This site, on a prolyl-tRNA synthetase associated domain-containing protein from Lactobacillales, poses a problem of mixed chemistry. Leucines and prolines offer nonpolar surface to bury, but they lie among polar and charged groups that need new partners once water is displaced.

Target sequence: MDTTEYELAQLNKELMDTIRLLRIPYKIVEHPPATTTEEADAFIDGHQGVRTKNLFLTNKRKSAFFLIVMDDKKRLDIHHFKNLIGSQSRIKLTSSETAIKKMKLPPGLISIFGLPYNADKDVQVFFDQEILEEEYLTFHPNINTQTIFLKKADTLELIKHYGYDIQVIAL

Starting antibody Fv: VH: QVQLVESGGGVVQPGRSLRLSCAASGFTLYYYMNHWVRQAPGKGLEWVALISSFSSTTYYSDSVKGRFTISRDNSKNTLYLQLKSLRPDDTAVYYCVGGIFFQDNLFFEHWGQGTLVTVSS VL: DIQMTQSPSSLSASIGDRVTITCRASRHIGYRLNWYQHKPGRAPKLLIYEANNLYAGVPSRFSGSGSGTDFTFTISSLQPEDFATYYCQQFSGHRVAFGGGTKVDIK

Folding the sequences together gives this model.
């Protein structure tokens, strides 16, 4: 028995139960896993919504964590992000082990949907202002063979439901 | 702590087969792009094969395509490389590697210590 | 297929020296280049990802720069533990390519 598939299915179920309980309208597109941004974007071609990526960063001392939501076609310059937030410490990609510990999601599936599992409440959520001009945002719903489409407003309300504020930045 | 431990290397004659195994602990292989990378004596690092995260899709270098098969058993958290029709130039240390995507960039975060395959008559 | 030309293939240096290694990609790869250190009898170790980001636990004397086709790896002040072979690596088209390596030897 493959317990990893079971664990991901449970994380997906918990998310979808929350979405349904909150009566959030959604659309799901099913697709194969993608290994590039271009492949991932192609799977949802013809559907309204910006494909997002969710980057999980930390400072050198691991005293703060940063979840950054932006258009998957853009590149985050980590040095630029450090300057935007006024950090005196170097900002770096969170290690795979720490990401799973903090957000319960594996590296390729890290998203805003990991926020309910962040027991320490030490994640700061950032949105690139550019994607806030879109009506629909898209994410993996804890599995990488589906893309969920949510209205921007509902996405922000879901993050608030998880107990987090967002910060808007110009990346 | 994350560990990748390769096994199954040895001395074999040309034309023979071997299966390499890589047992993972401290993380789940299914979540990573898993790779085999080899180094022949006196040579540089050479990528051999990958199996995608969250799927069974595989890709191979031209030097091994059609002869080697990468696979993963998620219930055992173990990566395999089946080496068939071995040649002397397949002699190398074989590394099991866990790869991470970040912004379409694949980098190798976790490496095993390697297992030696020697192909000689 | 993208070819990676790494230079020099070897160099000799003294402790305290500044060491510079270059990689050139045959096509534009943006920032999708990583650097590794490899010592005989040990597993390779990631130093720099995405051209210029220092990996966790890696000393600040290591750095990377460049984008597109031309990339530079620098050790600002060589230490005894830095004598090793260094490799660049990229991924494109579902295939991985390493540079040929640069052996850094004691002078």
């Amino acid at each position: 028995m493959d317990t990893t598939e079971y664990e991901l299915a449970q994380l997906n179920k918990e998310l979808m139960d929350t979405i349904r309980l909150l009566r959030i309208p959604y659309k799901i597109v099913e697709h194969p896993p993608a290994t590039t941004t271009e492949e991932a974007d192609a799977f949802i071609d013809g559907h309204q919504g910006v494909r997002t990526k969710n980057l999980f960063l930390t400072n050198k001392r691991k005293s703060a964590f940063f979840l950054i939501v932006m258009d998957d076609k853009k590149r985050l310059d980590i040095h630029h992000f450090k300057n935007l937030i006024g950090s005196q410490s170097r900002i770096k990609l969170t290690s795979s082990e720490t990401a799973i510990k903090k957000m319960k999601l594996p590296p390729g599936l890290i998203s805003i949907f990991g926020l309910p599992y962040n027991a320490d409440k030490d994640v700061q959520v950032f949105f690139d202002q550019e994607i806030l001009e879109e009506e629909y945002l898209t994410f993996h719903p804890n599995i990488n063979t589906q893309t969920i489409f949510l209205k921007k407003a509902d996405t922000l309300e879901l993050i608030k439901h998880y107990g987090y504020d967002i910060q808007v930045i110009a990346l | 702590q994350v560990q990748l431990v390769e096994s199954g290397g040895g001395v074999v004659q040309p034309g023979r087969s071997l299966r390499l195994s890589c047992a993972a602990s401290g993380f789940t292989l299914y979540y990573y792009m898993n790779h085999w990378v080899r180094q022949a004596p006196g040579k540089g690092l050479e990528w051999v094969a990958l199996i995608s995260s969250f799927s069974s899709t595989t890709y191979y270098s031209d030097s091994v395509k059609g002869r080697f098969t990468i696979s993963r058993d998620n219930s055992k958290n173990t990566l395999y490389l089946q080496l068939k029709s071995l040649r002397p130039d397949d002699t190398a240390v074989y590394y099991c590697v866990g790869g991470i995507f970040f912004q379409d960039n694949l980098f190798f975060e976790h490496w095993g210590q390697g297992t030696l395959v020697t192909v000689s008559s | 297929d993208i070819q990676m030309t790494q230079s020099p293939s070897s160099l000799s240096a003294s402790i305290g020296d500044r060491v510079t290694i270059t990689c050139r990609a045959s096509r534009h790869i943006g920032y999708r280049l990583n650097w590794y250190q490899h010592k005989p009898g040990r597993a390779p170790k990631l130093l720099i990802y995405e051209a210029n980001n220092l990996y966790a636990g890696v000393p600040s004397r290591f750095s990377g720069s460049g984008s597109g086709t031309d990339f530079t790896f620098t050790i600002s002040s060589l230490q005894p533990e830095d004598f090793a072979t260094y490799y660049c690596q990229q991924f494109s088209g579902h295939r991985v390519a390493f540079g040929g390596g640069t052996k850094v030897d004691i002078k």

All structures and outcomes here are computed, not measured. Numbering runs sequentially along each chain. Binder residues are marked VH or VL, and residues without a chain label belong to the target.

## Round 1

Incorporating VH F54Y + S55G + D104N is predicted to reduce affinity relative to the starting design, which remains the current lead. In CDR-H2, VH Tyr54 keeps Leu8, Leu109 and Asn144 but loses Pro106, and VH Gly55 gives up a glancing contact with Pro33. In CDR-H3, VH Asn104 hydrogen-bonds to the Thr37 side chain but no longer to its backbone, perhaps because an amide is a weaker acceptor than a carboxylate.

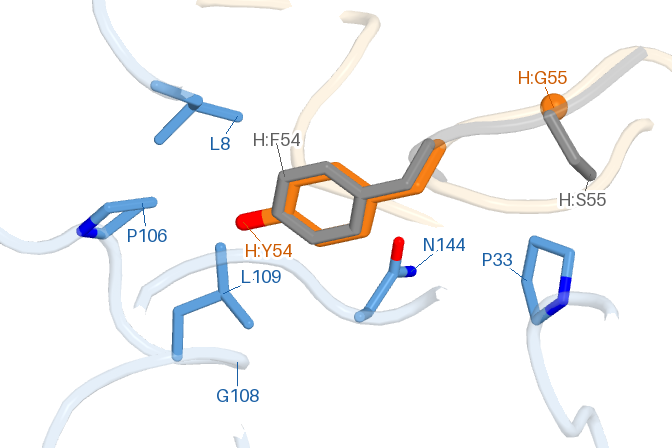
VH F54Y + S55G near Pro33, Pro106 and Leu109, with old side chains gray, new ones orange and target residues blue. The close-ups each come from a single predicted structure, whose polar contacts are dashed; the text goes by what most predictions agree on, which may be fewer bonds.

## Round 2

VH F54K + F101L + VL E50L raises a flag: a large predicted affinity loss. The phenylalanines covered the Pro106 and Leu109 patch and Thr35, respectively, while VL Glu50 formed a salt bridge with Arg75. The variant cannot be placed reliably, so the costs of burying lysine and removing an ion pair are only inferred.

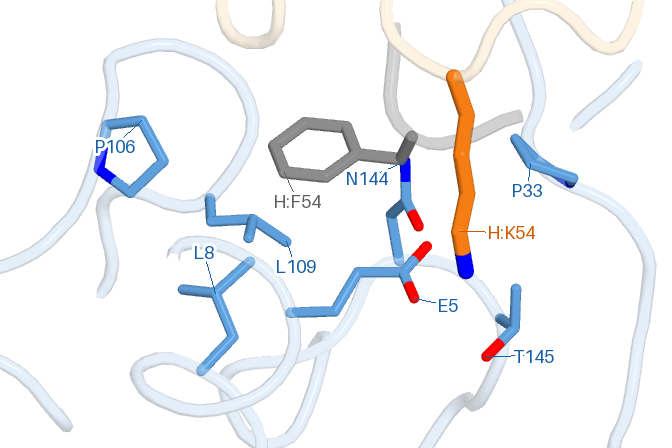
VH F54K near Leu8, Pro106 and Leu109.

## Round 3

The VH Y32F + F101L + Q103N variant is expected to be far less able to bind. VH Asn103 keeps the hydrogen bond to the Leu76 backbone but loses Lys53 and Leu55, suggesting that glutamine's extra methylene supplies useful reach. VH Phe32 also loses Pro107, and VH Leu101 only grazes Thr35.

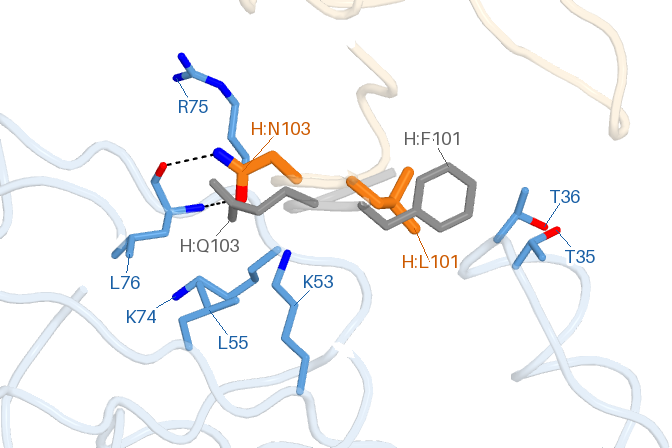
VH Q103N + F101L with Thr35, Lys53, Leu55 and Leu76.

## Round 4

With VH S55I + I100T + VL N53S in place, predicted binding falls. All three original residues made only marginal contacts. VH Ile55 now rests against Pro33, but the binder shifts, and neighboring aromatics lose contacts with Leu8, Pro107 and Leu109. New hydrogen bonds from VH Tyr32 to Ser96 and Glu97 apparently do not compensate.

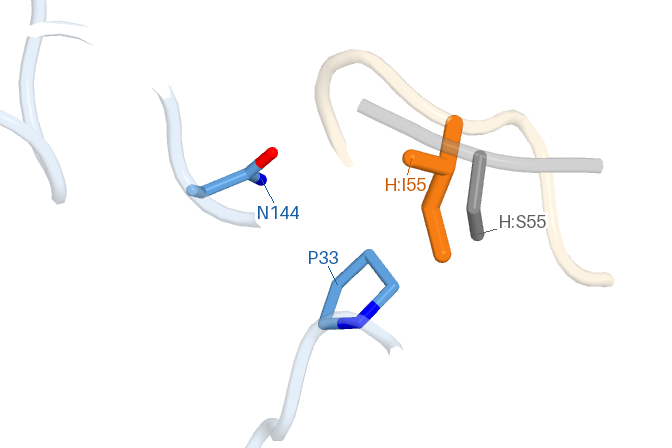
VH S55I beside Pro33 and Asn144.

## Round 5

The modelled interface after VH Y31K + D104Q + VL N53R is plausibly much less stable. VH Tyr31 in CDR-H1 lay against Leu8 and Pro106, and VH Asp104 held Thr37 through side chain and backbone. Lysine may suit that nonpolar surface poorly and glutamine may be too long, but no dependable structure confirms either idea.

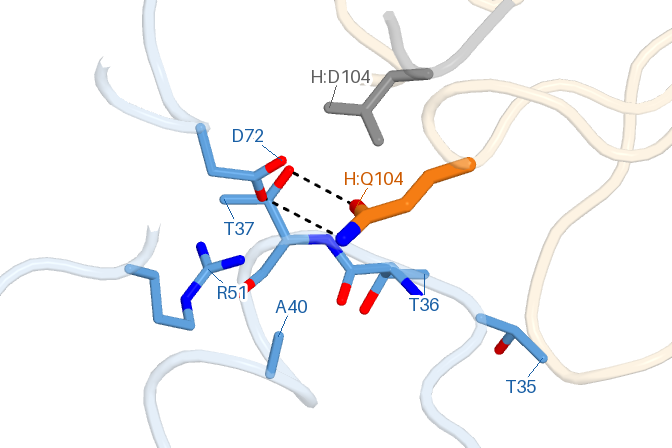
VH D104Q near Thr35, Thr36 and Thr37.

## Round 6

Incorporating VH Y30K + I100L + VL N53L is predicted to reduce affinity sharply. VH Tyr30 covered Thr4 and Glu5 on the target's first helix, which lysine merely brushes. The other edited positions stay peripheral. The binder moves, gaining hydrogen bonds to Arg75 but shedding contacts with Asp2, Leu8 and Pro107, so the ring may help seat CDR-H1.

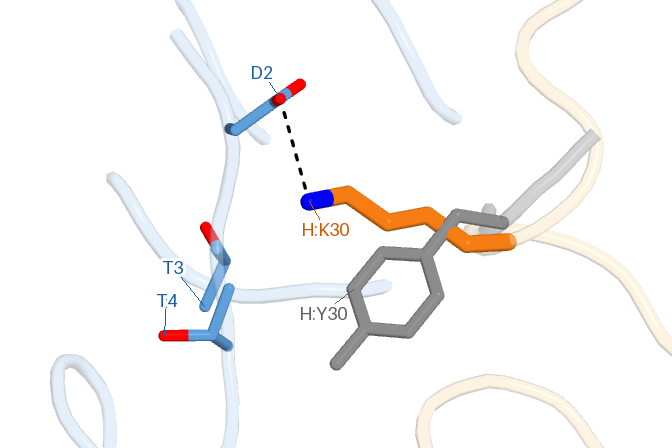
VH Y30K near Asp2, Thr3 and Thr4, with the old binder overlaid on the new pose.

## Round 7

VH Y30K + Y31P + VL Y49N is flagged for a large predicted affinity loss, and no trustworthy complex emerges. Both VH tyrosines met the first helix, while framework residue VL Tyr49 lay against Leu93 and hydrogen-bonded to its backbone. Removing these rings probably weakens separate patches at once, and proline may also distort the loop.

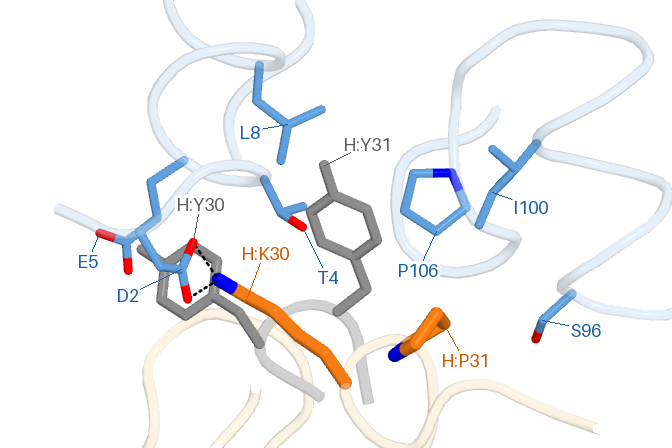
VH Y30K + Y31P near Thr4, Glu5, Leu8 and Pro106.

## Round 8

The VH F54L + F107L + VL N52R variant is expected to bind better and becomes the current lead. VH Leu54 releases Leu8 but retains Pro106, Leu109 and Asn144, so this patch seems not to require a ring. VH Leu107 largely withdraws from Leu93. In CDR-L2, VL Arg52 trades a backbone hydrogen bond to His79 for a salt bridge with Asp77, despite the like charge of nearby Arg75. That pairing may help, but its effect is not isolated.

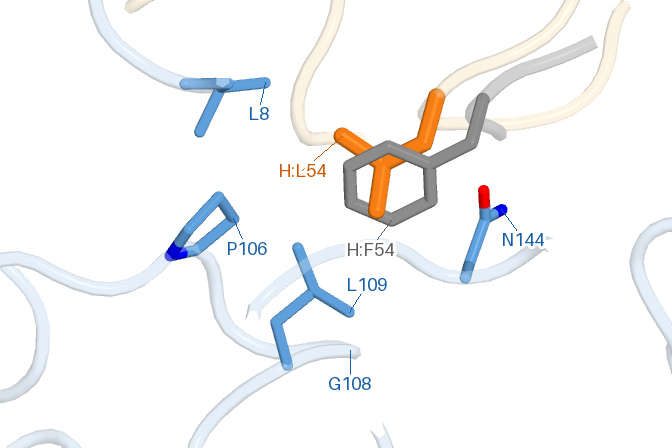
VH F54L with Leu8, Pro106, Leu109 and Asn144.

## Round 9

With VH Y31M + L107T + VL Y49L in place, computed binding falls steeply. In the current lead, VH Tyr31 spans Thr4, Leu8, Pro106 and the target's Ile100, whereas methionine reaches only the latter pair. VL Leu49 loses Ile78 and Leu93, including the backbone hydrogen bond, and VH Thr107 makes no lasting contact. Hydrophobicity alone seems a poor substitute for these tyrosines.

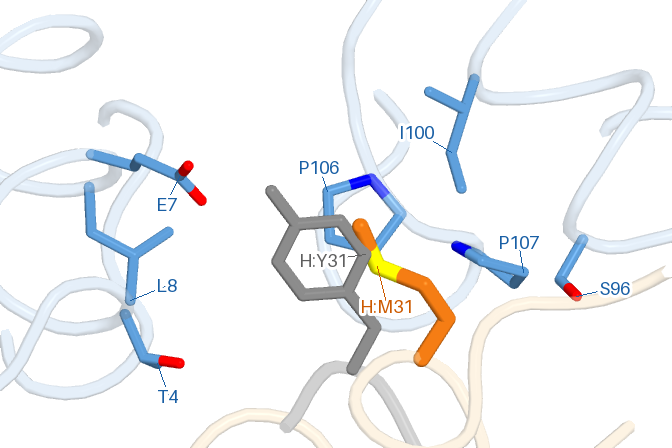
VH Y31M among target residues Thr4, Leu8, Ile100 and Pro106.

## Round 10

After VH Y31L + S55A + D104V, the modelled interface is plausibly far less stable. The new contacts are too uncertain to read. Chemically, leucine lacks the breadth of VH Tyr31, alanine trims the serine that met Pro33, and valine's side chain cannot reproduce the hydrogen bonds to Thr37.

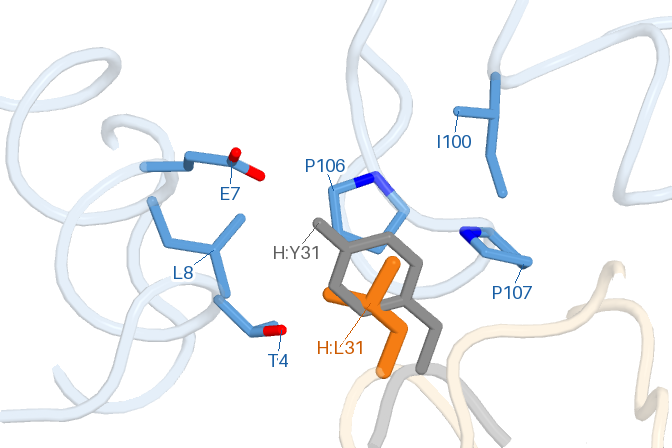
VH Y31L near Thr4, Leu8 and Pro106, with the variant overlaid on the earlier pose.

## Round 11

Incorporating VH L54F + I100A + VL R52D is predicted to reduce affinity. VH Phe54 regains Leu8, but VH Tyr30 and VH Tyr31 both lose it, as though the rings compete for that surface. VH Ala100 gives up isoleucine's contact with Pro107, and VL Asp52 pairs with Arg75 in place of the bridge to Asp77.

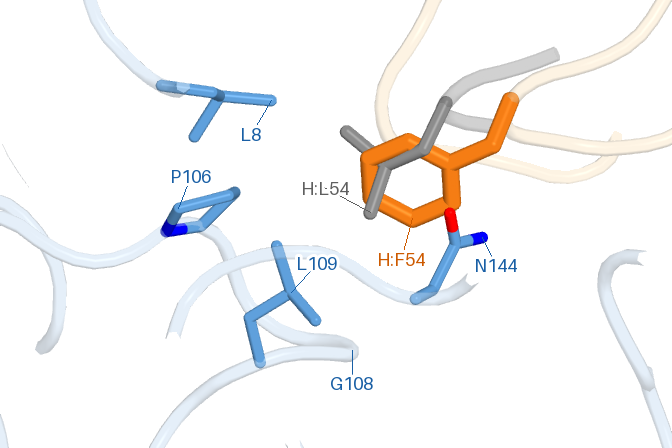
VH L54F with Leu8, Pro106 and Leu109.

## Round 12

VH Y31V + Q103F + VL Y55V draws a flag for a large predicted affinity loss. VL Tyr55 had no stable contact, but VH Gln103 hydrogen-bonded to Lys53 and the Leu76 backbone. Phenylalanine could leave those groups unsatisfied, while VH Val31 offers less surface than tyrosine. Without a reliable structure, both explanations remain tentative.

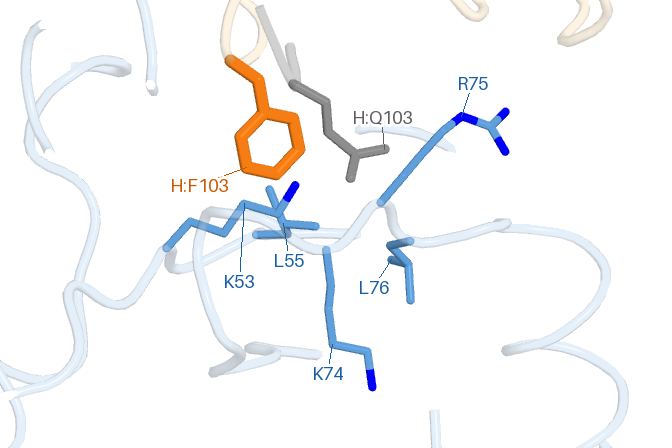
VH Q103F near Lys53, Leu55 and Leu76, with the variant overlaid on the earlier pose.

## Round 13

The VH M33E + F101Y + VL F91E variant is expected to bind better, and these edits join the current lead. Neither glutamate contacts the target consistently. Both replaced phenylalanines lay against Thr35, which VH Tyr101 only skims. Elsewhere, VH Glu109 gains packing against Ser96, while VL His94 loses its hydrogen bond to Glu39. These contacts do not explain the gain.

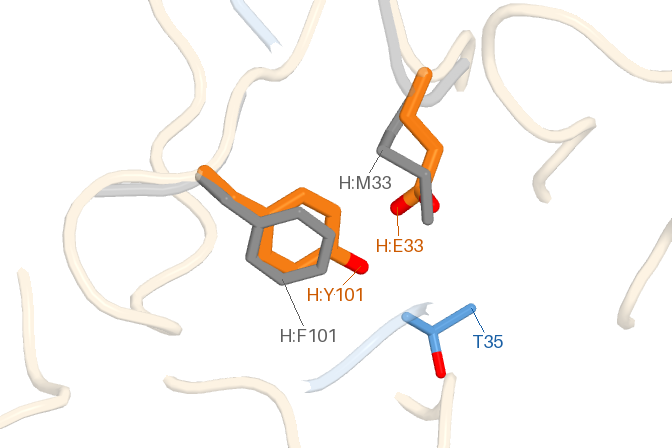
VH M33E + F101Y with Thr35.

## Round 14

With VH L54F + D104G + E109Y in place, predicted binding falls sharply, and the binder finds no convincing placement. VH Asp104 and VH Glu109 hydrogen-bonded to Thr37 and Ser96, respectively, each engaging both side chain and backbone. Since earlier designs accommodate VH Phe54, losing the carboxylates is the likelier cause.

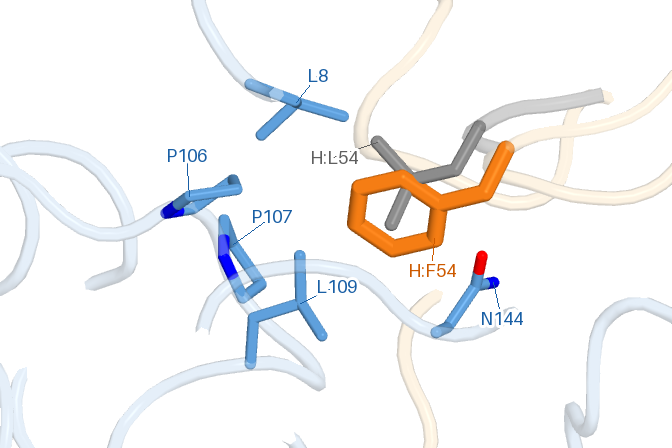
VH L54F near Leu8, Pro106, Pro107 and Leu109.

## Round 15

The modelled interface after VH S55K + E109V + VL Y31L is plausibly less stable. VH Lys55 settles against Pro33, and VL Leu31 in CDR-L1 preserves contact with Arg75. VH Val109 removes a like charge near Glu97 but forfeits the Ser96 hydrogen bonds, which may matter more than that repulsion.

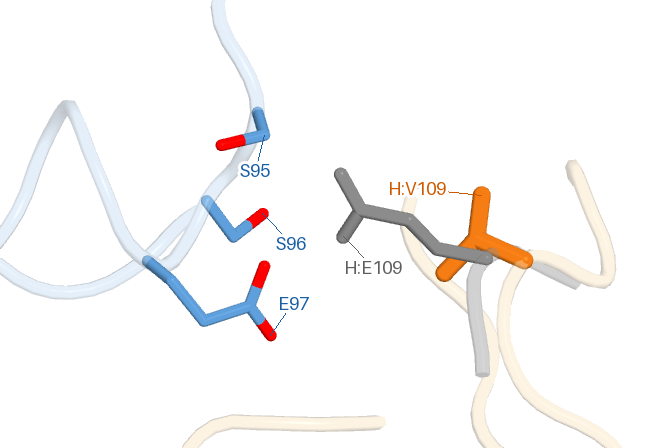
VH E109V beside Ser95, Ser96 and Glu97.

## Round 16

Incorporating VH Y31F + VL Y49T + VL Y55E is predicted to reduce affinity. VH Phe31 retains all of tyrosine's packing partners, and VL Glu55 adds a backbone hydrogen bond to Arg90. VL Thr49, however, loses Ile78 and Leu93, making it the likeliest source of the decline.

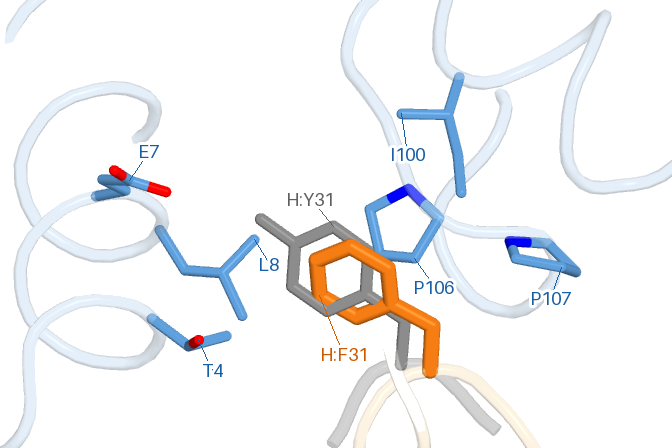
VH Y31F among target residues Thr4, Leu8, Ile100 and Pro106.

## What the predictions favor

The best design comes from round 13 and carries VH M33E + F54L + F101Y + F107L with VL N52R + F91E. It is predicted to bind far better than the starting design, with a confidently modelled interface.

Final sequences: VH: QVQLVESGGGVVQPGRSLRLSCAASGFTLYYYENHWVRQAPGKGLEWVALISSLSSTTYYSDSVKGRFTISRDNSKNTLYLQLKSLRPDDTAVYYCVGGIYFQDNLLFEHWGQGTLVTVSS VL: DIQMTQSPSSLSASIGDRVTITCRASRHIGYRLNWYQHKPGRAPKLLIYEARNLYAGVPSRFSGSGSGTDFTFTISSLQPEDFATYYCQQESGHRVAFGGGTKVDIK

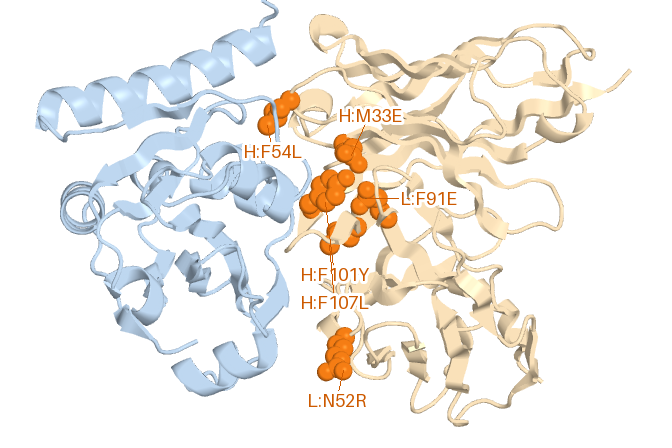
The final complex, with the target pale blue, the binder pale orange and side chains that differ from the start as orange spheres.

Because edits always come in groups, preferences at single positions are inferences. The predictions favor broad aromatic side chains at VH 30 to 32 against the target's helices, and tyrosine at VL 49 for both packing and hydrogen bonding at Leu93. Leucine suffices at VH 54. VH Phe102, never edited, covers Leu55, Leu57, Ile78 and Leu93.

The favored polar partners are VH Gln103 for Lys53 and the Leu76 backbone, VH Asp104 for Thr37, VH Glu109 for Ser96, and VL Glu50 for Arg75. The case for VL Arg52 is less certain, as its salt bridge is not among the final contacts.

The predictions argue against replacing the interface tyrosines with nonaromatic residues, putting lysine on the nonpolar patches, or changing the length or hydrogen-bonding groups of the polar anchors in CDR-H3.